# Substitutions in an antibody Fv against a metal-sulfur cluster assembly factor

The target was a metal-sulfur cluster assembly factor from Actinomycetota, or possibly one domain of it.

Target sequence: MTVVDQDDIREAMKQVDDPELGINVVDLGLLYEVRVDEGTGKVDLDMTLTSMGCPLTDQIIADVRKFVEPLDGVTAVDVNWVWDPPWGPDKMTDDGKLMMKVMGYG

The site lay mostly in helices and loops near the target's C-terminus, and the binder was an antibody Fv.

Starting design: VH: EVQLVQSGAEVKKPGSSVKVSCKASGGTISNYYISWVRQAPGQGLEWMGAIIPFVDITNYAQKFQGRVTITADESTSTAYMELSSLRSEDTAVYYCARSTLIFDVFDYWGQGTLVTVSS VL: NFMLTQPHSVSESPGKTVTISCTRSSGSSVGYYIQWYQQRPGSAPTTVIYEDTKRLSGVPDRFSGSIDSSSNSASLTISGLKTEDEADYYCQSYDYFSQVDIFGGGTKLTVL

Backbone model:
Amino acid sequence: MTVVDQDDIREAMKQVDDPELGINVVDLGLLYEVRVDEGTGKVDLDMTLTSMGCPLTDQIIADVRKFVEPLDGVTAVDVNWVWDPPWGPDKMTDDGKLMMKVMGYG
Amino acid sequence: EVQLVQSGAEVKKPGSSVKVSCKASGGTISNYYISWVRQAPGQGLEWMGAIIPFVDITNYAQKFQGRVTITADESTSTAYMELSSLRSEDTAVYYCARSTLIFDVFDYWGQGTLVTVSS
Amino acid sequence: NFMLTQPHSVSESPGKTVTISCTRSSGSSVGYYIQWYQQRPGSAPTTVIYEDTKRLSGVPDRFSGSIDSSSNSASLTISGLKTEDEADYYCQSYDYFSQVDIFGGGTKLTVL
Repeated sequence: MTVVDQDDIREAMKQVDDPELGINVVDLGLLYEVRVDEGTGKVDLDMTLTSMGCPLTDQIIADVRKFVEPLDGVTAVDVNWVWDPPWGPDKMTDDGKLMMKVMGYG
Repeated sequence: EVQLVQSGAEVKKPGSSVKVSCKASGGTISNYYISWVRQAPGQGLEWMGAIIPFVDITNYAQKFQGRVTITADESTSTAYMELSSLRSEDTAVYYCARSTLIFDVFDYWGQGTLVTVSS
Repeated sequence: NFMLTQPHSVSESPGKTVTISCTRSSGSSVGYYIQWYQQRPGSAPTTVIYEDTKRLSGVPDRFSGSIDSSSNSASLTISGLKTEDEADYYCQSYDYFSQVDIFGGGTKLTVL
């Protein structure tokens, strides 16, 4: 059984965008935790949102599966929505903060 | 040791426009967020808008949308703010200020330019 | 976008401690950094505190910043107050969603 590398999961997650902002969930600081069950290859992701009531959580979950499930050794991936700690702009990477300053919302 | 040097004071009539310059010495403006902030006599600081010169992206406060134009010339390290349709309430000291793109702090401020609008 | 509210004026005697508040009008203040600027009469503003609590190089350690998330507020505290501290003080934050900088209304500090 191939050992799943957490770094490969985090890199794949950079392809998953917040559908309202158009910025990937890693740079927005929305991925709080990655857990891998090495015995089964099951991946659990603790994720949050920039605002409560985001109507597009199904799209985010679909994209997570699209980019993470094909990774070697991954048998399943689940997204667990968490609200503690609450998200704030300080969770963004430097690249995320830059993107938020330069992107148009049109 | 960056300095932001602004153009001199101006006296303008209502309905006209003013264009204030802000030249960086000892550094560049290309990868910086350059803001314009004004202060009417006896009043507080009011952010007007900003430019990121490298990508030529501007953001304006809603109050000034349609009247303010912020531009930059990277070859001369100079930013400009033009305010049109001037009214007496536009009398203020106009400051430029710089921050890095990822920090929310203005690390250098120009000396200010007094614009007086009177008939 | 949000507003930042400051008291119009505060006063205190030399050697004492003063605190200037900055309260956000709406929404969560979690992770929204607050900056503090000093403006002496006739001069451009200068930075005192950035990222809530960090002093800019050269700022005396008697200047300190703090936040209180439960009240959506930030505070600038000046201990050992000196007459040269008499100035206007502004808080500021960036609104990432509307892409604007927001200043508080300013607080006039008088040292009596």

The site's helical parts included Pro89, Asp90, Asp94, Lys97, Leu98, Met100, Lys101 and Val102. Loops supplied Leu21, Thr50, Trp87, Gly88, Met92 and Met103 through Tyr105.

Binder residues carry H: for the heavy chain or L: for the light, while target residues have no prefix. Numbering is sequential along each chain. Each step modified the best design so far, called the incumbent. All structures and outcomes here were predicted computationally and remain unverified by experiment.

## Step 1: H:L101V and L:G31R

In predicted binding, the variant with H:L101V and L:G31R was severely impaired. In CDR-H3, H:Leu101 had rested against Leu98 and made a backbone hydrogen bond to Lys101. In CDR-L1, L:Gly31 had hydrogen-bonded with Asp90, backbone to backbone. The variant could not be placed reliably and was dropped. Valine's shorter reach or arginine's bulk could have been responsible.

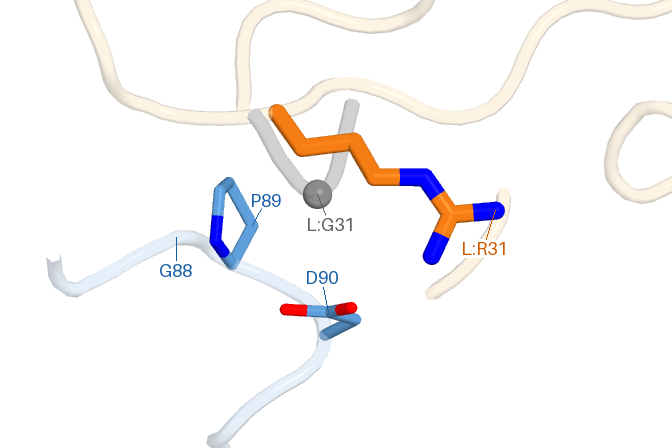
L:G31R overlaid on the earlier pose near Gly88, Pro89 and Asp90, with the old residue gray, the new one orange and the target blue. Here and below, any dashes link polar atoms that lie close in one sampled model; the description keeps to bonds found in a majority of the models.

## Step 2: L:Y96M

The short version for L:Y96M: much worse predicted binding. L:Tyr96, in CDR-L3, had nestled among Pro89, Met92, Lys97, Met100 and Lys101, which offered hydrophobic surface, including the lysines' carbon stems. Methionine gave no dependable arrangement, suggesting that a flexible hydrophobic chain could not replace the broad, rigid ring. The tyrosine stayed.

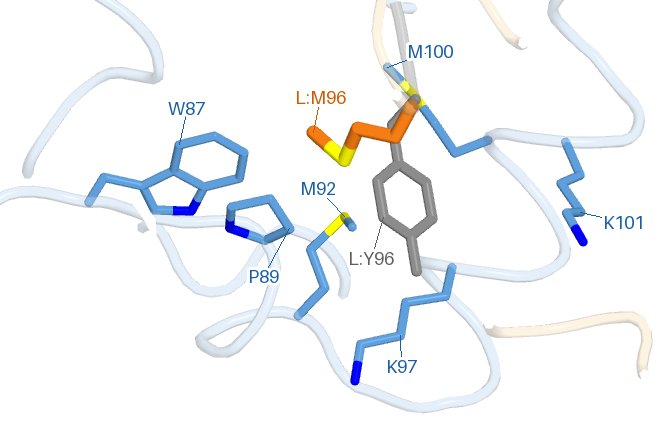
L:Y96M with Trp87, Pro89, Met92, Lys97, Met100 and Lys101.

## Step 3: H:I57P and H:I102T

With H:I57P and H:I102T introduced, the predicted affinity rose, and both were carried forward. H:Ile57 in CDR-H2 had touched Val102, whereas proline made no lasting contact. In CDR-H3, H:Thr102 lay against Asp94 as isoleucine had. A small polar side chain plausibly suited that acidic neighbor better, although neither substitution was tested alone.

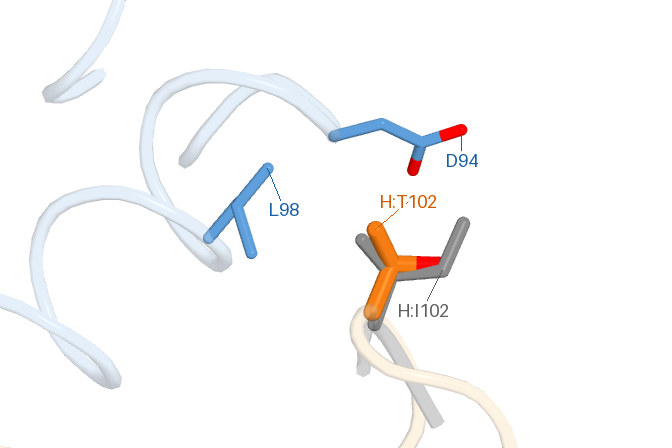
H:I102T beside Asp94 and Leu98.

## Step 4: H:D104G and L:F97L

Relative to the incumbent, H:D104G with L:F97L made the modelled interaction far weaker. H:Asp104 in CDR-H3 had formed a salt bridge with Lys101, and L:Phe97 in CDR-L3 had fitted against Leu21, Thr50, Trp87 and Met100. The variant had no trustworthy placement and was discarded. A charge and an aromatic ring had gone together, so their costs could not be separated.

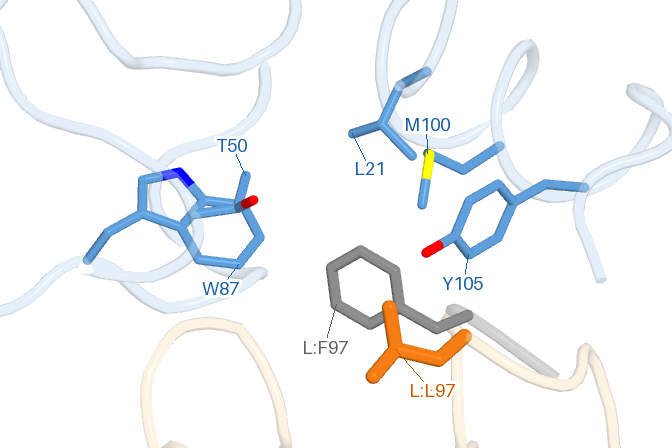
L:F97L overlaid on the earlier pose among Leu21, Thr50, Trp87, Met100 and Tyr105.

## Step 5: L:G31V

Binding-wise, the L:G31V variant was predicted to be badly impaired. Glycine's backbone bond with Asp90 gave way to an uncertain complex, so glycine was retained. With step 1, this suggested that the close approach of the backbones left little room for a side chain, or required a loop shape that glycine adopts most easily.

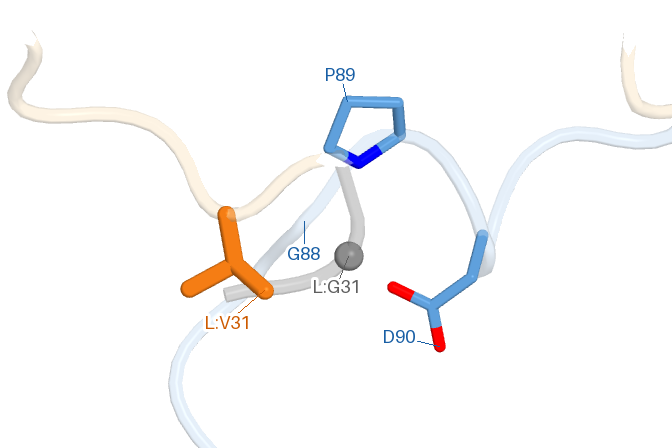
L:G31V near Gly88, Pro89 and Asp90.

## Step 6: H:V55F

The verdict on H:V55F: binding was expected to be much worse. H:Val55 in CDR-H2 had made a hydrophobic contact with Val102, but no convincing complex emerged with phenylalanine. The ring was probably too large for the space, and valine stayed.

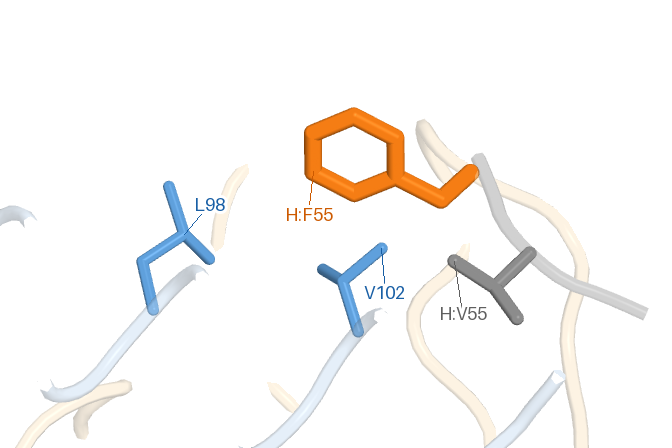
H:V55F beside Leu98 and Val102.

## Step 7: H:D56G and L:Q99L

With H:D56G and L:Q99L in place, computed affinity fell sharply, and neither was kept. L:Gln99 in CDR-L3 had hydrogen-bonded to the backbone of Met100, Lys101 and Met103. Leucine, whose side chain cannot form such bonds, leaned on Gly104 instead, while H:Ile52 gained contact with Tyr105. Neither residue at H:56 in CDR-H2 engaged the target consistently. The lost bonds were therefore the likelier cause, though glycine might also have loosened its loop.

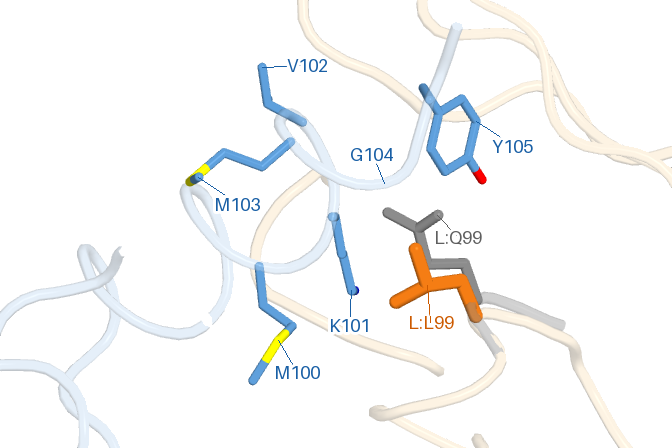
L:Q99L with the target stretch from Met100 to Tyr105.

## Step 8: L:Y32L

Compared with the incumbent, L:Y32L made the predicted interaction far weaker. L:Tyr32 in CDR-L1 had lain against Pro89, and with leucine the binder's position became uncertain. Aromatic faces pair well with proline rings, an interaction that branched leucine presumably could not reproduce. The incumbent stood.

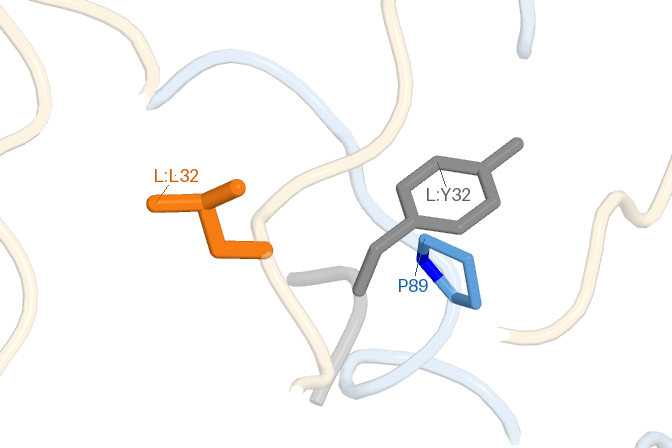
L:Y32L overlaid on the earlier pose beside Pro89.

## Step 9: L:Y94Q

In modelled binding, the L:Y94Q variant was heavily impaired. L:Tyr94 in CDR-L3 had flanked Lys101, while the glutamine variant yielded no reliable structure of the complex and was set aside. An aromatic ring can support a lysine's carbon chain and attract its charge, and glutamine probably offered a poorer surface.

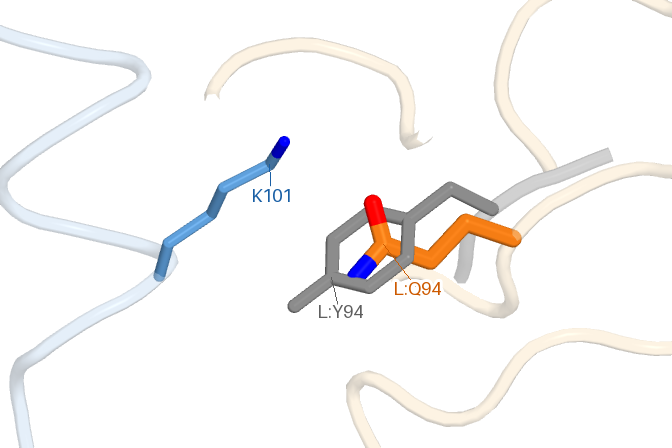
L:Y94Q overlaid on the earlier pose beside Lys101.

## Step 10: H:P57K

The short version for H:P57K: better predicted binding, and a new incumbent. Lysine restored the Val102 contact that proline had lacked, probably through its long carbon stem. Elsewhere, H:Ile52 came against Lys101, and H:Leu101 lost its backbone hydrogen bond to that residue. The gain may thus have reflected both direct contact and small adjustments in the loops.

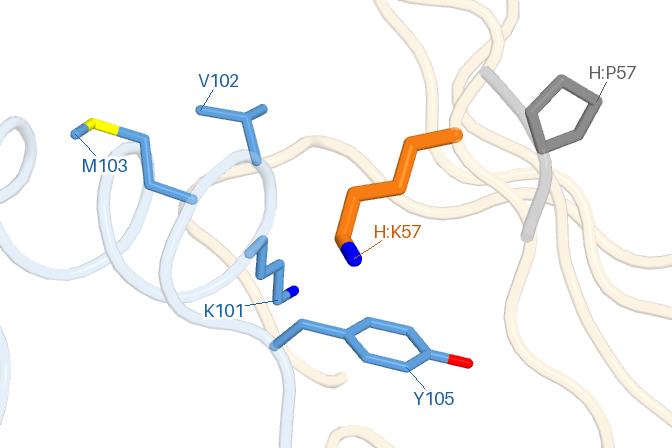
H:P57K with Lys101, Val102, Met103 and Tyr105.

## Step 11: L:Y94E and L:Y96V

Once L:Y94E and L:Y96V were introduced, expected affinity fell steeply. L:Glu94 formed a salt bridge with Lys101 in place of the tyrosine contact. L:Val96 still reached Pro89 and Met100, but no longer Met92, Lys97 or Lys101.

The binder also shifted, bringing H:Tyr33 against Lys101 and both H:Ala50 and H:Ile52 against Tyr105. It lost the backbone bonds from H:Phe103 to Lys101 and from L:Gly31 to Asp90, along with L:Phe97's contact with Trp87. The new charge pair apparently could not compensate, and both tyrosines were retained.

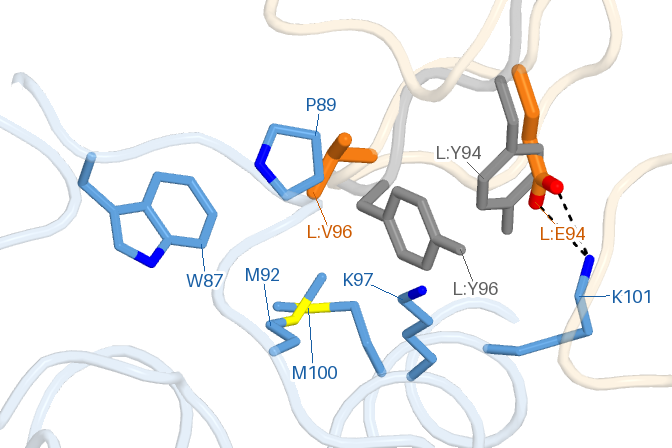
L:Y96V and L:Y94E with Trp87, Pro89, Met92, Lys97, Met100 and Lys101.

## Step 12: H:F103T

Relative to the incumbent, H:F103T made the computed interaction stronger, and it was carried forward. This CDR-H3 position kept its backbone hydrogen bond to Lys101, which evidently needed no aromatic ring, and H:Lys57 gained contact with Tyr105. The smaller, more polar threonine may have let the loop settle better, though the local contacts did not explain the gain.

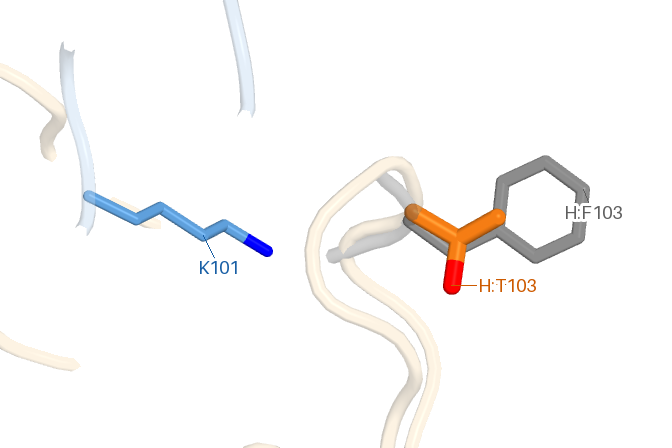
H:F103T beside Lys101.

## Step 13: H:V55I and L:Y32R

Binding-wise, the variant with H:V55I and L:Y32R was predicted to be impaired, and it was dropped. H:Ile55 kept valine's contacts with Val102 and Tyr105, but L:Arg32 only grazed Pro89, where tyrosine had rested. L:Tyr33 gained a hydrogen bond to Lys97, while H:Ile52 lost Lys101 and Val102, and H:Lys57 lost Tyr105. Poorer coverage of the proline would fit step 8, although isoleucine's extra bulk might also have displaced its neighbors.

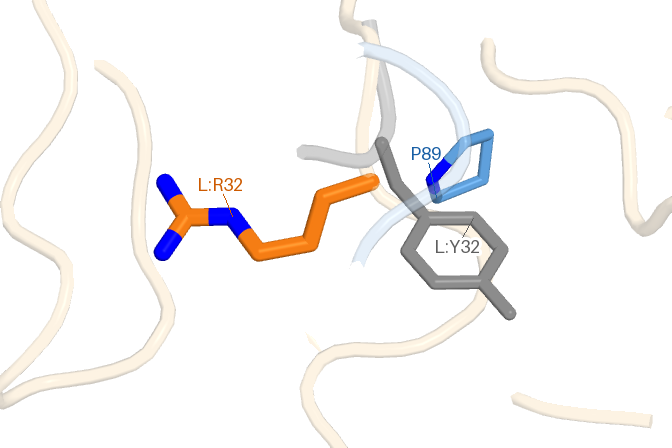
L:Y32R beside Pro89.

## Step 14: H:T100D and H:V105Y

The verdict on H:T100D with H:V105Y: essentially no change in predicted binding, so the incumbent remained. In CDR-H3, H:Asp100 merely brushed Lys101, as threonine had, and neither residue at H:105 made persistent contact. The H:Asp104 salt bridge to Lys101 and the H:Lys57 contact with Tyr105 both disappeared. Either those interactions contributed little or something else offset their loss.

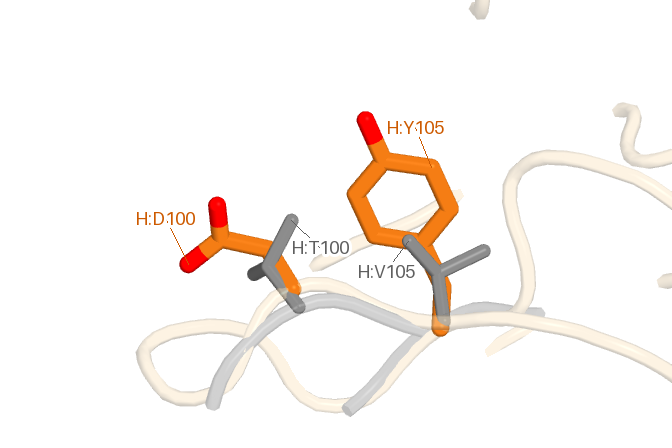
H:T100D and H:V105Y, with no target residue near enough to be drawn.

## Step 15: L:Y96R

With L:Y96R introduced, modelled affinity fell drastically, and the substitution was rejected. Tyrosine had filled the space among Pro89, Met92, Lys97, Met100 and Lys101, whereas arginine left the binding geometry unresolved. Its positive charge may have been unwelcome near the lysines, but the missing aromatic ring was the feature shared with the methionine and valine variants.

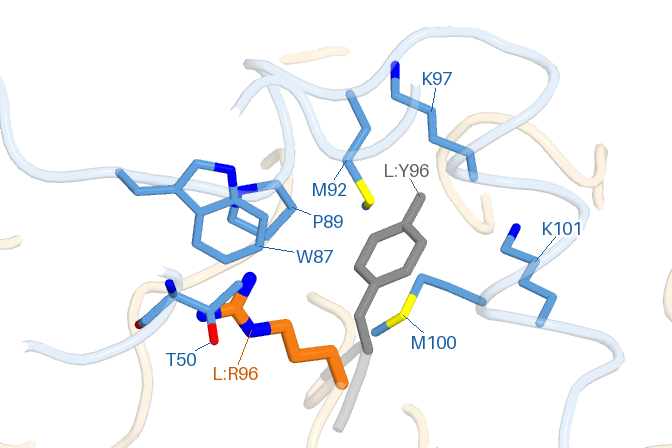
L:Y96R overlaid on the earlier pose among Thr50, Trp87, Pro89, Met92, Lys97, Met100 and Lys101.

## The final design

The best design was the incumbent from step 12, which differed from the start by H:I57K, H:I102T and H:F103T. Its predicted binding was far better than the starting design's, and its interface was modelled with confidence.

Final design: VH: EVQLVQSGAEVKKPGSSVKVSCKASGGTISNYYISWVRQAPGQGLEWMGAIIPFVDKTNYAQKFQGRVTITADESTSTAYMELSSLRSEDTAVYYCARSTLTTDVFDYWGQGTLVTVSS VL: NFMLTQPHSVSESPGKTVTISCTRSSGSSVGYYIQWYQQRPGSAPTTVIYEDTKRLSGVPDRFSGSIDSSSNSASLTISGLKTEDEADYYCQSYDYFSQVDIFGGGTKLTVL

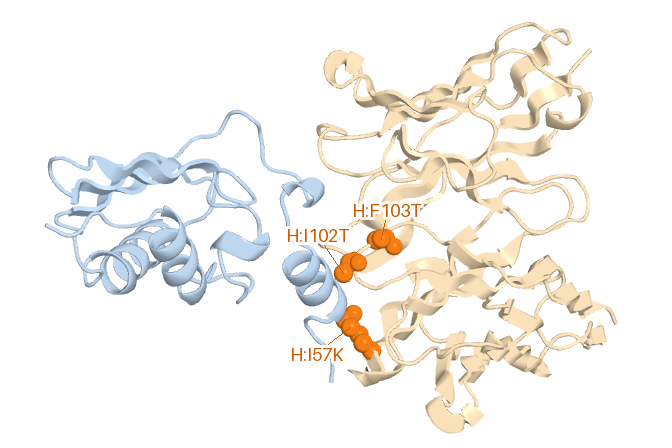
The final complex, with the target pale blue, the binder pale orange and the side chains that differ from the start as orange spheres.

## What this target wanted from a binder

On the light chain, the predictions favored aromatic rings: L:Tyr96 among the proline, methionines and lysines, L:Tyr94 beside Lys101, and L:Tyr32 against Pro89. They also favored L:Gly31 at the backbone of Asp90. Paired substitutions gave less direct support to L:Phe97 near Leu21 and Trp87, and to L:Gln99 as a polar partner for the target backbone.

On the heavy chain, they favored compact H:Val55 and long H:Lys57 against Val102 and Tyr105, with small, polar H:Thr103 holding a backbone bond to Lys101. H:Leu101 against Leu98, H:Thr102 beside Asp94 and H:Asp104 opposite Lys101 belonged to the best design, but their individual contributions were never isolated.

The predictions disfavored replacing the contacting light-chain tyrosines with nonaromatic residues, adding a side chain at L:31, or putting a bulky ring at H:55. Around Lys101, they preferred the pair of CDR-L3 tyrosines even to a variant that gained a salt bridge.